# Designing a minibinder against a Halobaculum DUF6176 protein

A tyrosine stands on one helix of the target, a DUF6176 family protein from an unclassified Halobaculum. Around it lie charged helical side chains, strands and loops, which a 93-residue helical minibinder faces mainly with its second helix. All structures here are computed, so read every effect on binding as a prediction, not a measurement.

Target, possibly one domain of the protein: MADVVSTRERVEPGCEDRLREWMAEVKRRESEAMETLAHEGMVAEAAFLDEQPEATYLMYYMEAEDLDEVYEAFRSSPYEIDREHAAVVDEVLADDQPDEQPELLCHAVNGGAVDERDGGFSPGGVESDGAGSDGVESSGAESRESEDGADDE

Starting binder: SLEELLEEIEGFFDEAFDLMRRAFGGNPKNQQIRALFFRQFMRLEFRVEEALENGMSEEELESFIEALERFRQAIMAAMREARREEEEEEEER

Predicted starting complex, target first:
């Protein structure tokens, strides 16, 4: 019975590269980041940069056992990366945000894949091979699927 | 005065959070509202910690107060929504 939510928040104009660089830094500090997720009870988290003609948005997907516990754990986080993250978010997100947020329509979890993820992390903080499988999968497969906008006038 | 404002905001957050937990447990709308408050509350908490540590200019204080008021209004709207849904459920019974 996971809590599943998504957010969509406007990025302050000119801060897009700062945000990209911070997310790249989080990825480089994966071991520390994964410790914070485990401490919070966050099951899965993803961040997207959504560039539109009128503005750029930072979108999050969050899946947690209990978002209330995630909030409490983050408030009292002993991890420096969490405070650094809060500072970056405060810098790069605009102050005025829409009240409306994405609506969850469907959530499906492949139980077999999820169960194996928990066994993959070392509590010792020294990971022997976290990078080996990531470098092969991201060979530029994305396309700017802008067909909806490309057929306009 | 800043400490007094923060204490007031923390009390308001605690009440709103408790209401949402009781009123909306498992409701998809509640999950969206919780996510909104979670993010906004984290930003406000960070700004509070920065202000306590480094002080705040008058311009920063005015901007911060405006953000707190917008967040306060969102919380009150969410609490009003929660009350309406409880009333609708009771009427359907």
């Amino acid at each position: 019975m996971a809590d599943v939510v998504s957010t969509r928040e406007r990025v302050e104009p000119g801060c897009e590269d700062r945000l990209r660089e911070w997310m790249a830094e989080v990825k480089r500090r994966e071991s520390e980041a994964m410790e914070t997720l485990a401490h919070e009870g966050m099951v899965a988290e993803a961040a997207f940069l959504d560039e539109q003609p009128e503005a750029t948005y930072l979108m999050y997907y969050m899946e947690a056992e209990d978002l209330d516990e995630v909030y409490e754990a983050f408030r009292s986080s002993p991890y420096e990366i969490d405070r650094e993250h809060a500072a970056v978010v405060d810098e790069v997100l605009a102050d005025d945000q829409p009240d409306e947020q994405p609506e969850l329509l469907c959530h499906a979890v492949n139980g077999g894949a999820v169960d194996e993820r928990d066994g993959g992390f070392s509590p010792g903080g020294v990971e022997s091979d976290g990078a080996g499988s990531d470098g092969v999968e991201s060979s530029g497969a994305e396309s700017r699927e802008s067909e909806d906008g490309a057929d306009d006038e | 005065s800043l400490e007094e404002l923060l204490e007031e905001i923390e009390g308001f957050f605690d009440e709103a959070f408790d209401l949402m937990r009781r009123a909306f447990g498992g409701n998809p709308k509640n999950q969206q509202i919780r996510a909104l408050f979670f993010r906004q509350f984290m930003r406000l908490e960070f700004r509070v910690e920065e202000a306590l540590e480094n002080g705040m200019s008058e311009e920063e204080l005015e901007s911060f107060i405006e953000a707190l008021e917008r967040f306060r209004q969102a919380i009150m709207a969410a609490m009003r929504e929660a009350r309406r849904e409880e009333e609708e459920e009771e009427e359907e019974r």

Each round mutates the binder and compares the result with the reference, the best design so far.

## The face toward Y71 and F74

Q: Round 1. True or false: F17W/R43M/E45A changes predicted binding very little.

A: False; predicted binding deteriorates, and no reliable complex emerges. In the reference, binder F17 rests on target Y71, and E45 grazes target R75. Binder R43 forms salt bridges with target D90 and D95 and hydrogen bonds to the backbone of L93 and A94. Methionine can do neither, making it a likely culprit, though the mutations are not separated.

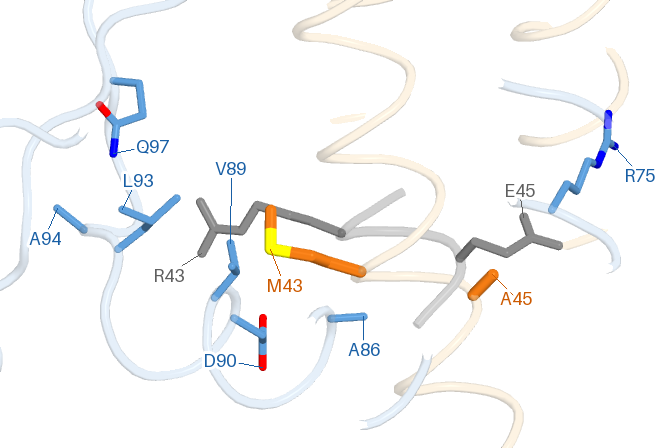
R43M and E45A near target R75, D90, L93 and A94, with old side chains gray, new ones orange and target residues blue. These views use one predicted model apiece and draw its polar contacts as dashes; the description keeps to bonds found in a majority of the models.

Q: Round 2. With F38L, would the modelled complex be more or less stable?

A: Less stable, with no dependable placement of the binder. F38, on helix 2, lies against target Y71. Leucine stays hydrophobic but probably cannot replace the broad aromatic face.

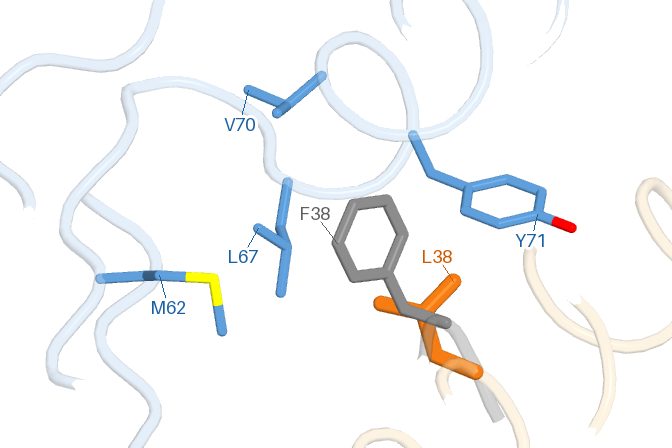
F38L beside target L67, V70 and Y71.

Q: Round 3. I only have budget for variants predicted to bind better. Does M42I qualify?

A: It doesn't; predicted binding is flat. Isoleucine keeps methionine's contact with target F74 and adds A86, so either nonpolar side chain seems to suit this spot. The reference stays.

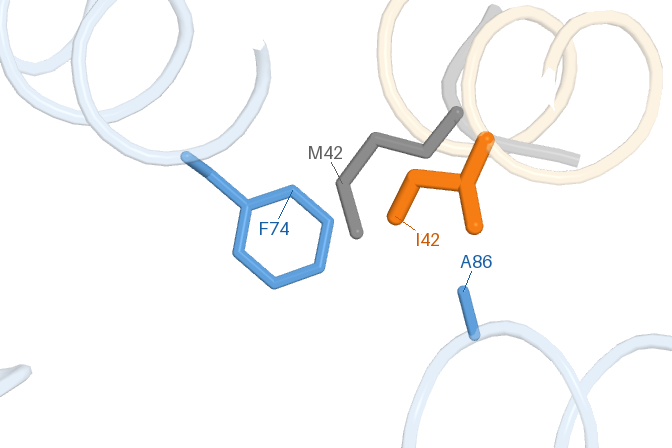
M42I with target F74 and A86.

Q: Round 4. True or false: R34K/M42I/E50V leaves predicted binding nearly unchanged.

A: False; predicted binding improves, and this becomes the reference. Binder R34 paired with target D3 and D68, whereas lysine keeps the D68 salt bridge and packs against that residue. I42 touches target Y71 and F74, position 50 has no steady contact before or after, and binder R43 leaves target V89. M42I alone was neutral, which points to the other mutations or the combination.

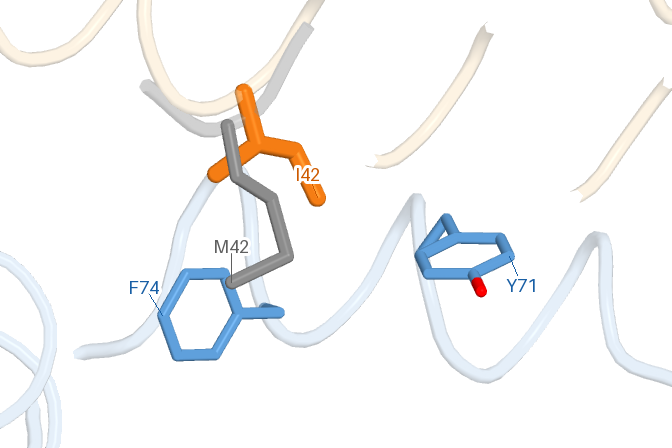
M42I with target Y71 and F74.

## The charged rim and the Q101 loop

Q: Round 5. Would R47V make the modelled complex more or less stable?

A: Far less stable; the binder no longer settles into a credible position. R47 packs on target D90 and forms salt bridges with D90 and D95. Short, uncharged valine presumably leaves this acidic patch without an important partner.

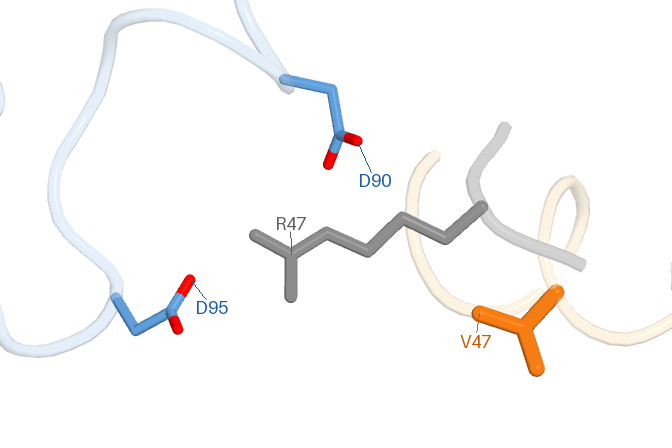
R47V opposite target D90 and D95.

Q: Round 6. Does L36G earn a place in a budget reserved for predicted improvements?

A: It does; predicted binding rises greatly, giving a new reference. Binder L36 pressed on Q101 in a target loop, which glycine only brushes, and binder K34 now reaches target Y71. Although glycine usually costs helix stability, removing bulk beside this polar loop may let the helix seat better.

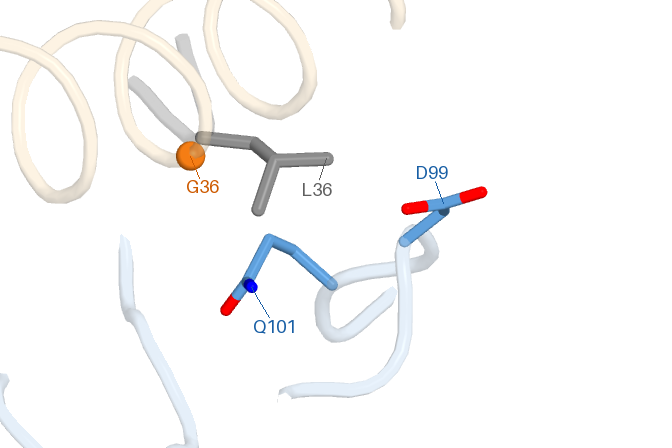
L36G near target D99 and Q101.

Q: Round 7. True or false: D14E/E45L/E53L has little effect on predicted binding.

A: False; predicted binding deteriorates sharply. Binder D14 and E45 lose their salt bridges to target R75, although L45 still packs there, and E53 loses its bridge to target R83. Binder I42 gains R75, but binder F17, R21 and Q32 shed contacts with target R75, E72 and V5, respectively. Removing so much charge pairing together is a plausible cause.

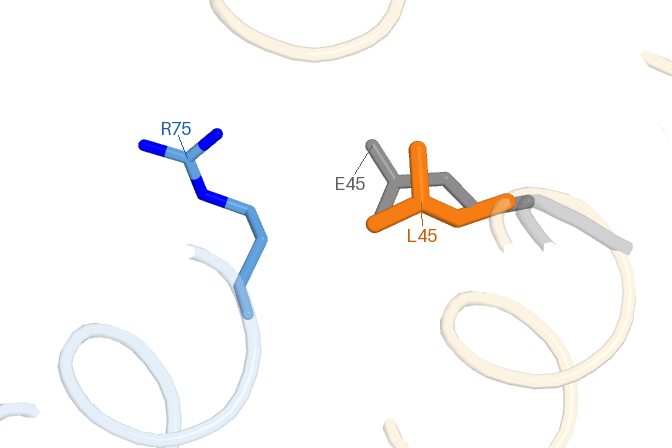
E45L against target R75.

Q: Round 8. If F13L/R47T/E49D went into the binder, would the modelled complex be more or less stable?

A: Less stable. Threonine gives up R47's hold on target D90 and D95. Aspartate, shorter than glutamate, loses the salt bridge to target R83, and binder E53 loses its own. Position 13 only skims target R75 either way. Round 5 makes R47T the leading suspect.

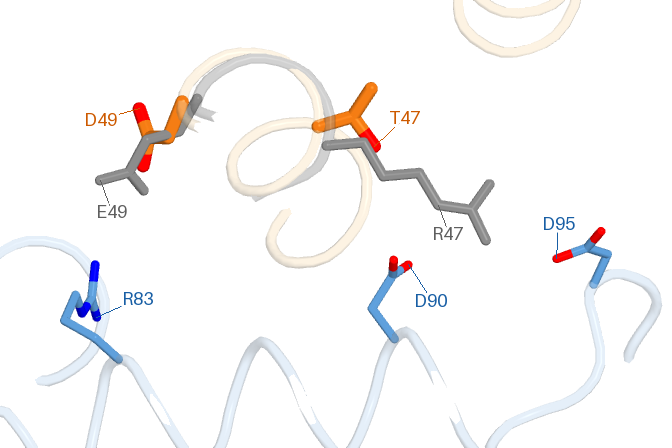
R47T and E49D with target R83, D90 and D95.

Q: Round 9. My budget covers only predicted gains. Does E45Q/E89Q qualify?

A: It qualifies; predicted binding goes up, and both mutations join the reference. Binder Q45 trades a salt bridge and packing with target R75 for a hydrogen bond to its backbone. Binder I42 gains R75, while binder R21 loses its bridge to target E72. Position 89, on binder helix 3, has no steady target contact. The amide at 45 is the more direct explanation, but it is not tested alone.

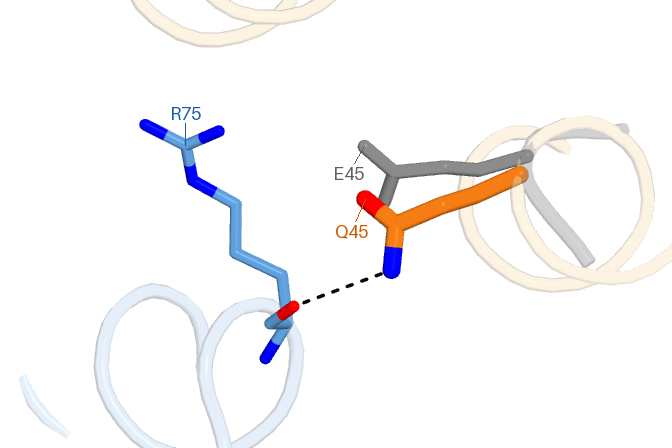
E45Q beside target R75.

## Around D68, the strands and the loops

Q: Round 10. True or false: R21M/K29R changes predicted binding very little.

A: True, so the reference stays. On helix 1, methionine keeps R21's packing on target D68 and adds Y71, suggesting that charge matters little here. Position 29 stays clear of the target. Binder R39 shifts from target T7 and Y60 to V89, and binder Q32 stops packing on target P102.

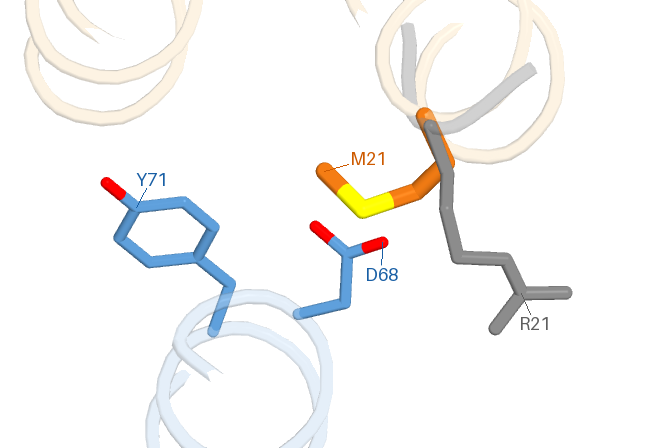
R21M with target D68 and Y71.

Q: Round 11. Is the modelled complex more or less stable with R43H/E49S?

A: Less stable. Binder R43 hydrogen-bonds to the backbone of target D90, L93 and A94 and pairs with D90 and D95. Histidine, shorter and mostly neutral, hardly reaches those acids. E49 only grazed target R83 in this reference, so its replacement probably matters less.

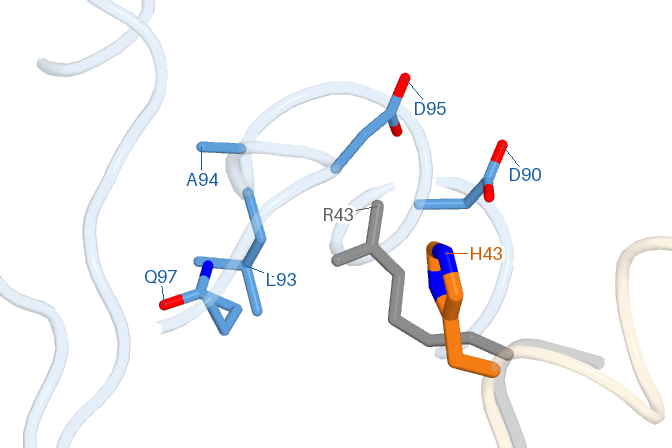
R43H near target D90, L93, A94 and D95.

Q: Round 12. If I pay only for better predicted binding, does Q31L qualify?

A: It doesn't; predicted binding holds level. Binder Q31 skims target D3 and V5, while leucine packs on D3, an acid that probably offers it little. Binder R39 exchanges target T7 and Y60 for V89 and L93, with no net benefit.

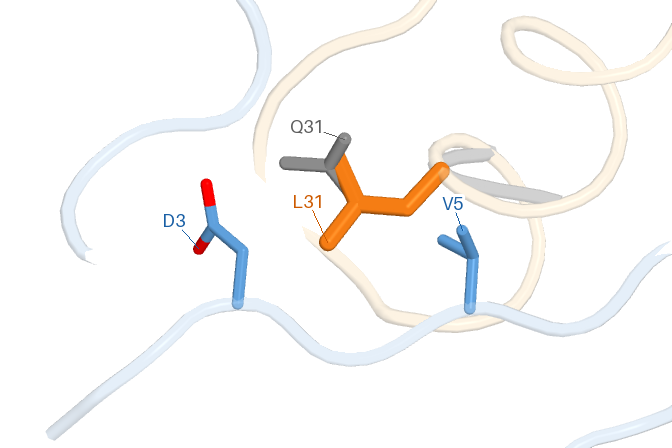
Q31L beside target D3 and V5.

Q: Round 13. True or false: I33N makes little difference to predicted binding.

A: False; predicted binding deteriorates. Binder I33 has no steady target contact, and asparagine only brushes target D99. Binder Q32 loses its hydrogen bond to the backbone of target P102 and packs on Q101, while R39 shifts as in round 12. The cost may be indirect, since asparagine favors helices less and could weaken the binder's own packing.

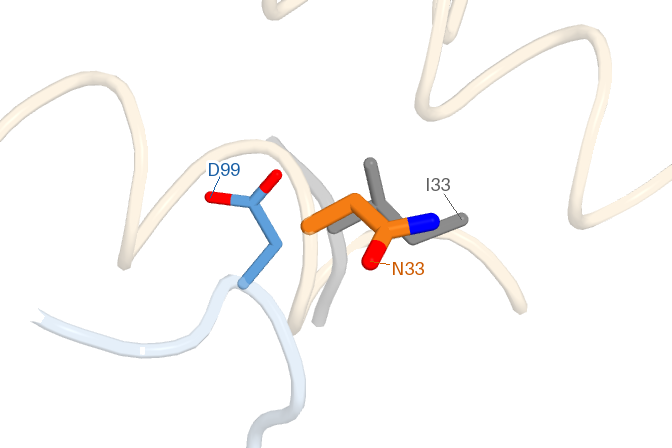
I33N near target D99.

Q: Round 14. Would R21M/E49Q leave the modelled complex more or less stable?

A: About equally stable, and the reference is unchanged. Binder M21 again lies on target D68 and Y71, and Q49 grazes target R83 as E49 did. Binder Q32 and R39 lose packing on target P102 and T7, respectively. Neither replaced charge appears essential in this design.

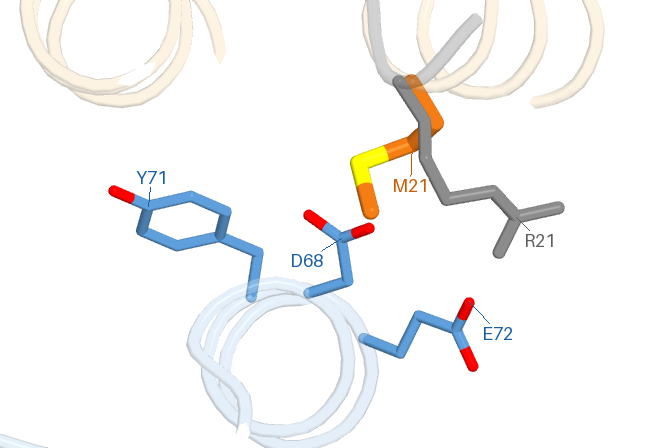
R21M with target D68, Y71 and E72.

Q: Round 15. On a budget limited to predicted improvements, does F13L/Q31L/I33N qualify?

A: It doesn't; predicted binding goes down. Binder L31 packs on target D3, V5 and L67, N33 skims the D99 to Q101 loop, and L13 remains marginal. Binder Q32 switches its hydrogen bond from target P102 to V4, F38 trades target F74 for L67 and D68, and K34 leaves target Y71. I33N, harmful alone, may account for the decline.

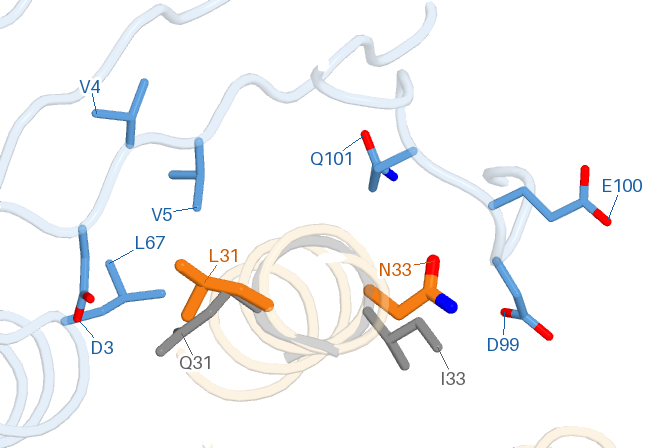
Q31L and I33N with target D3, V5, L67, D99 and Q101.

## Along the target's helices

Q: Round 16. True or false: F38T barely alters predicted binding.

A: False; predicted binding falls steeply. Binder F38 spans target Y71, F74 and R75, whereas threonine reaches only Y71. Binder Q32 also loses target V5 and its hydrogen bonds to S6 and P102, and its new contacts with Q101 and E103 do not compensate. Together with F38L, this suggests that the site needs a large ring.

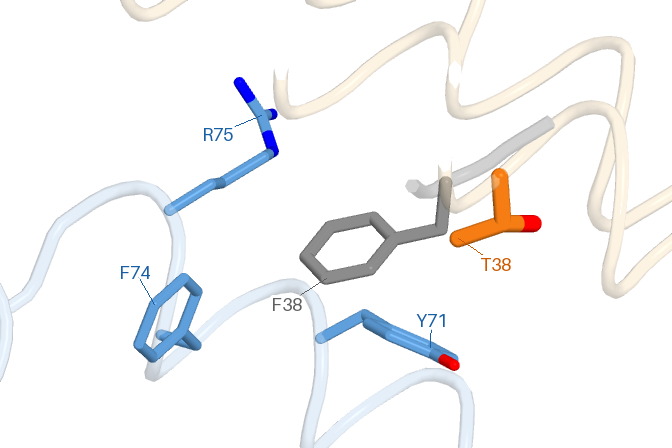
F38T with target Y71, F74 and R75.

Q: Round 17. With I33N/F46Y, is the modelled complex more or less stable?

A: Less stable. Tyrosine keeps F46's packing on target A86, A87 and D90, N33 has no steady contact, and binder R39 leaves target T7. These contacts explain little. Because I33N is already costly alone, the effect of the added hydroxyl remains unknown.

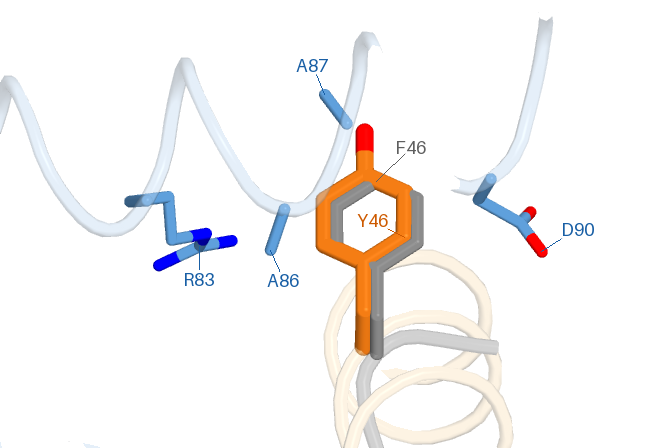
F46Y with target R83, A86, A87 and D90.

Q: Round 18. I can fund only predicted gains in binding. Does R21K/F41E/R43P qualify?

A: It doesn't; predicted binding drops heavily, with no trustworthy complex. In the reference, binder R21 rests on target D68 and F41 on target R75. Lysine is a mild change, but glutamate removes an aromatic surface. Proline removes R43's bonds to the D90 to D95 stretch and probably distorts helix 2. The blame cannot be divided.

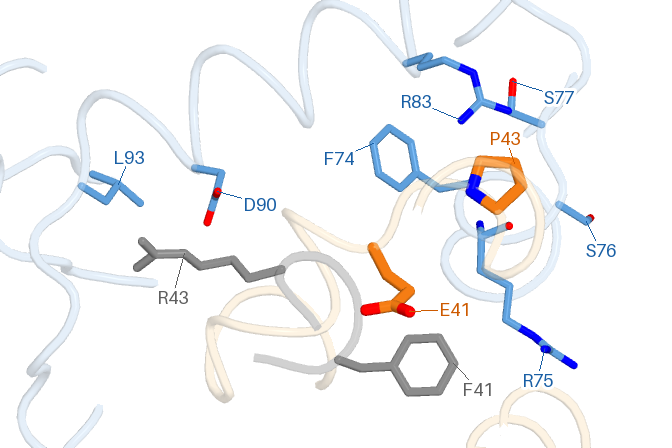
R43P and F41E laid onto the reference's pose, with target F74, R75, D90 and L93.

## The whole interface

The best design comes from round 9 and carries R34K/L36G/M42I/E45Q/E50V/E89Q. It is predicted to bind far better than the start, through a confidently modelled interface.

Final binder: SLEELLEEIEGFFDEAFDLMRRAFGGNPKNQQIKAGFFRQFIRLQFRVEVALENGMSEEELESFIEALERFRQAIMAAMREARREEEEQEEER

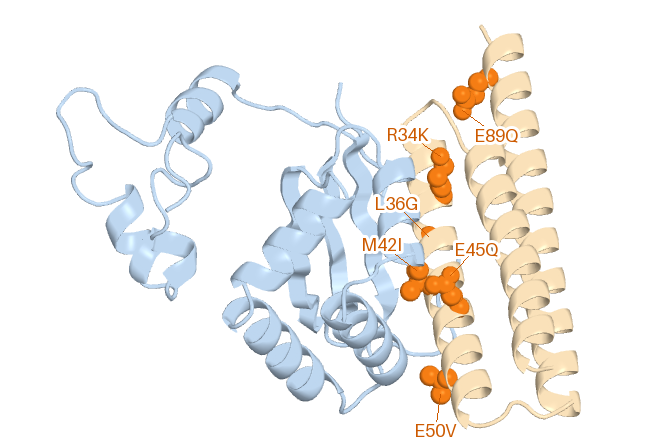
The final complex, with the target pale blue, the binder pale orange and side chains that differ from the start as orange spheres.

The predictions favor a nonpolar face against target Y71, F74 and R75, centered on phenylalanine at binder 38 and flanked by F17, F41 and isoleucine or methionine at 42. Binder F46 covers target A86 and A87. They also favor long, positive side chains for target D90 and D95: arginine at 47 and, on evidence from combined mutations, at 43.

Around this core, the favored design pairs binder K34 with target D68, D14 with target R75 and R39 with target E9. Binder Q32 and Q45 supply amides that bond to the target's backbone. Beside target Q101, glycine at 36 is strongly preferred to leucine, while positions 21 and 31 tolerate some nonpolar replacements.

The predictions argue against shrinking F38, replacing either arginine at the acidic patch, putting asparagine at 33, or removing the salt bridges to target R75 and R83 all at once.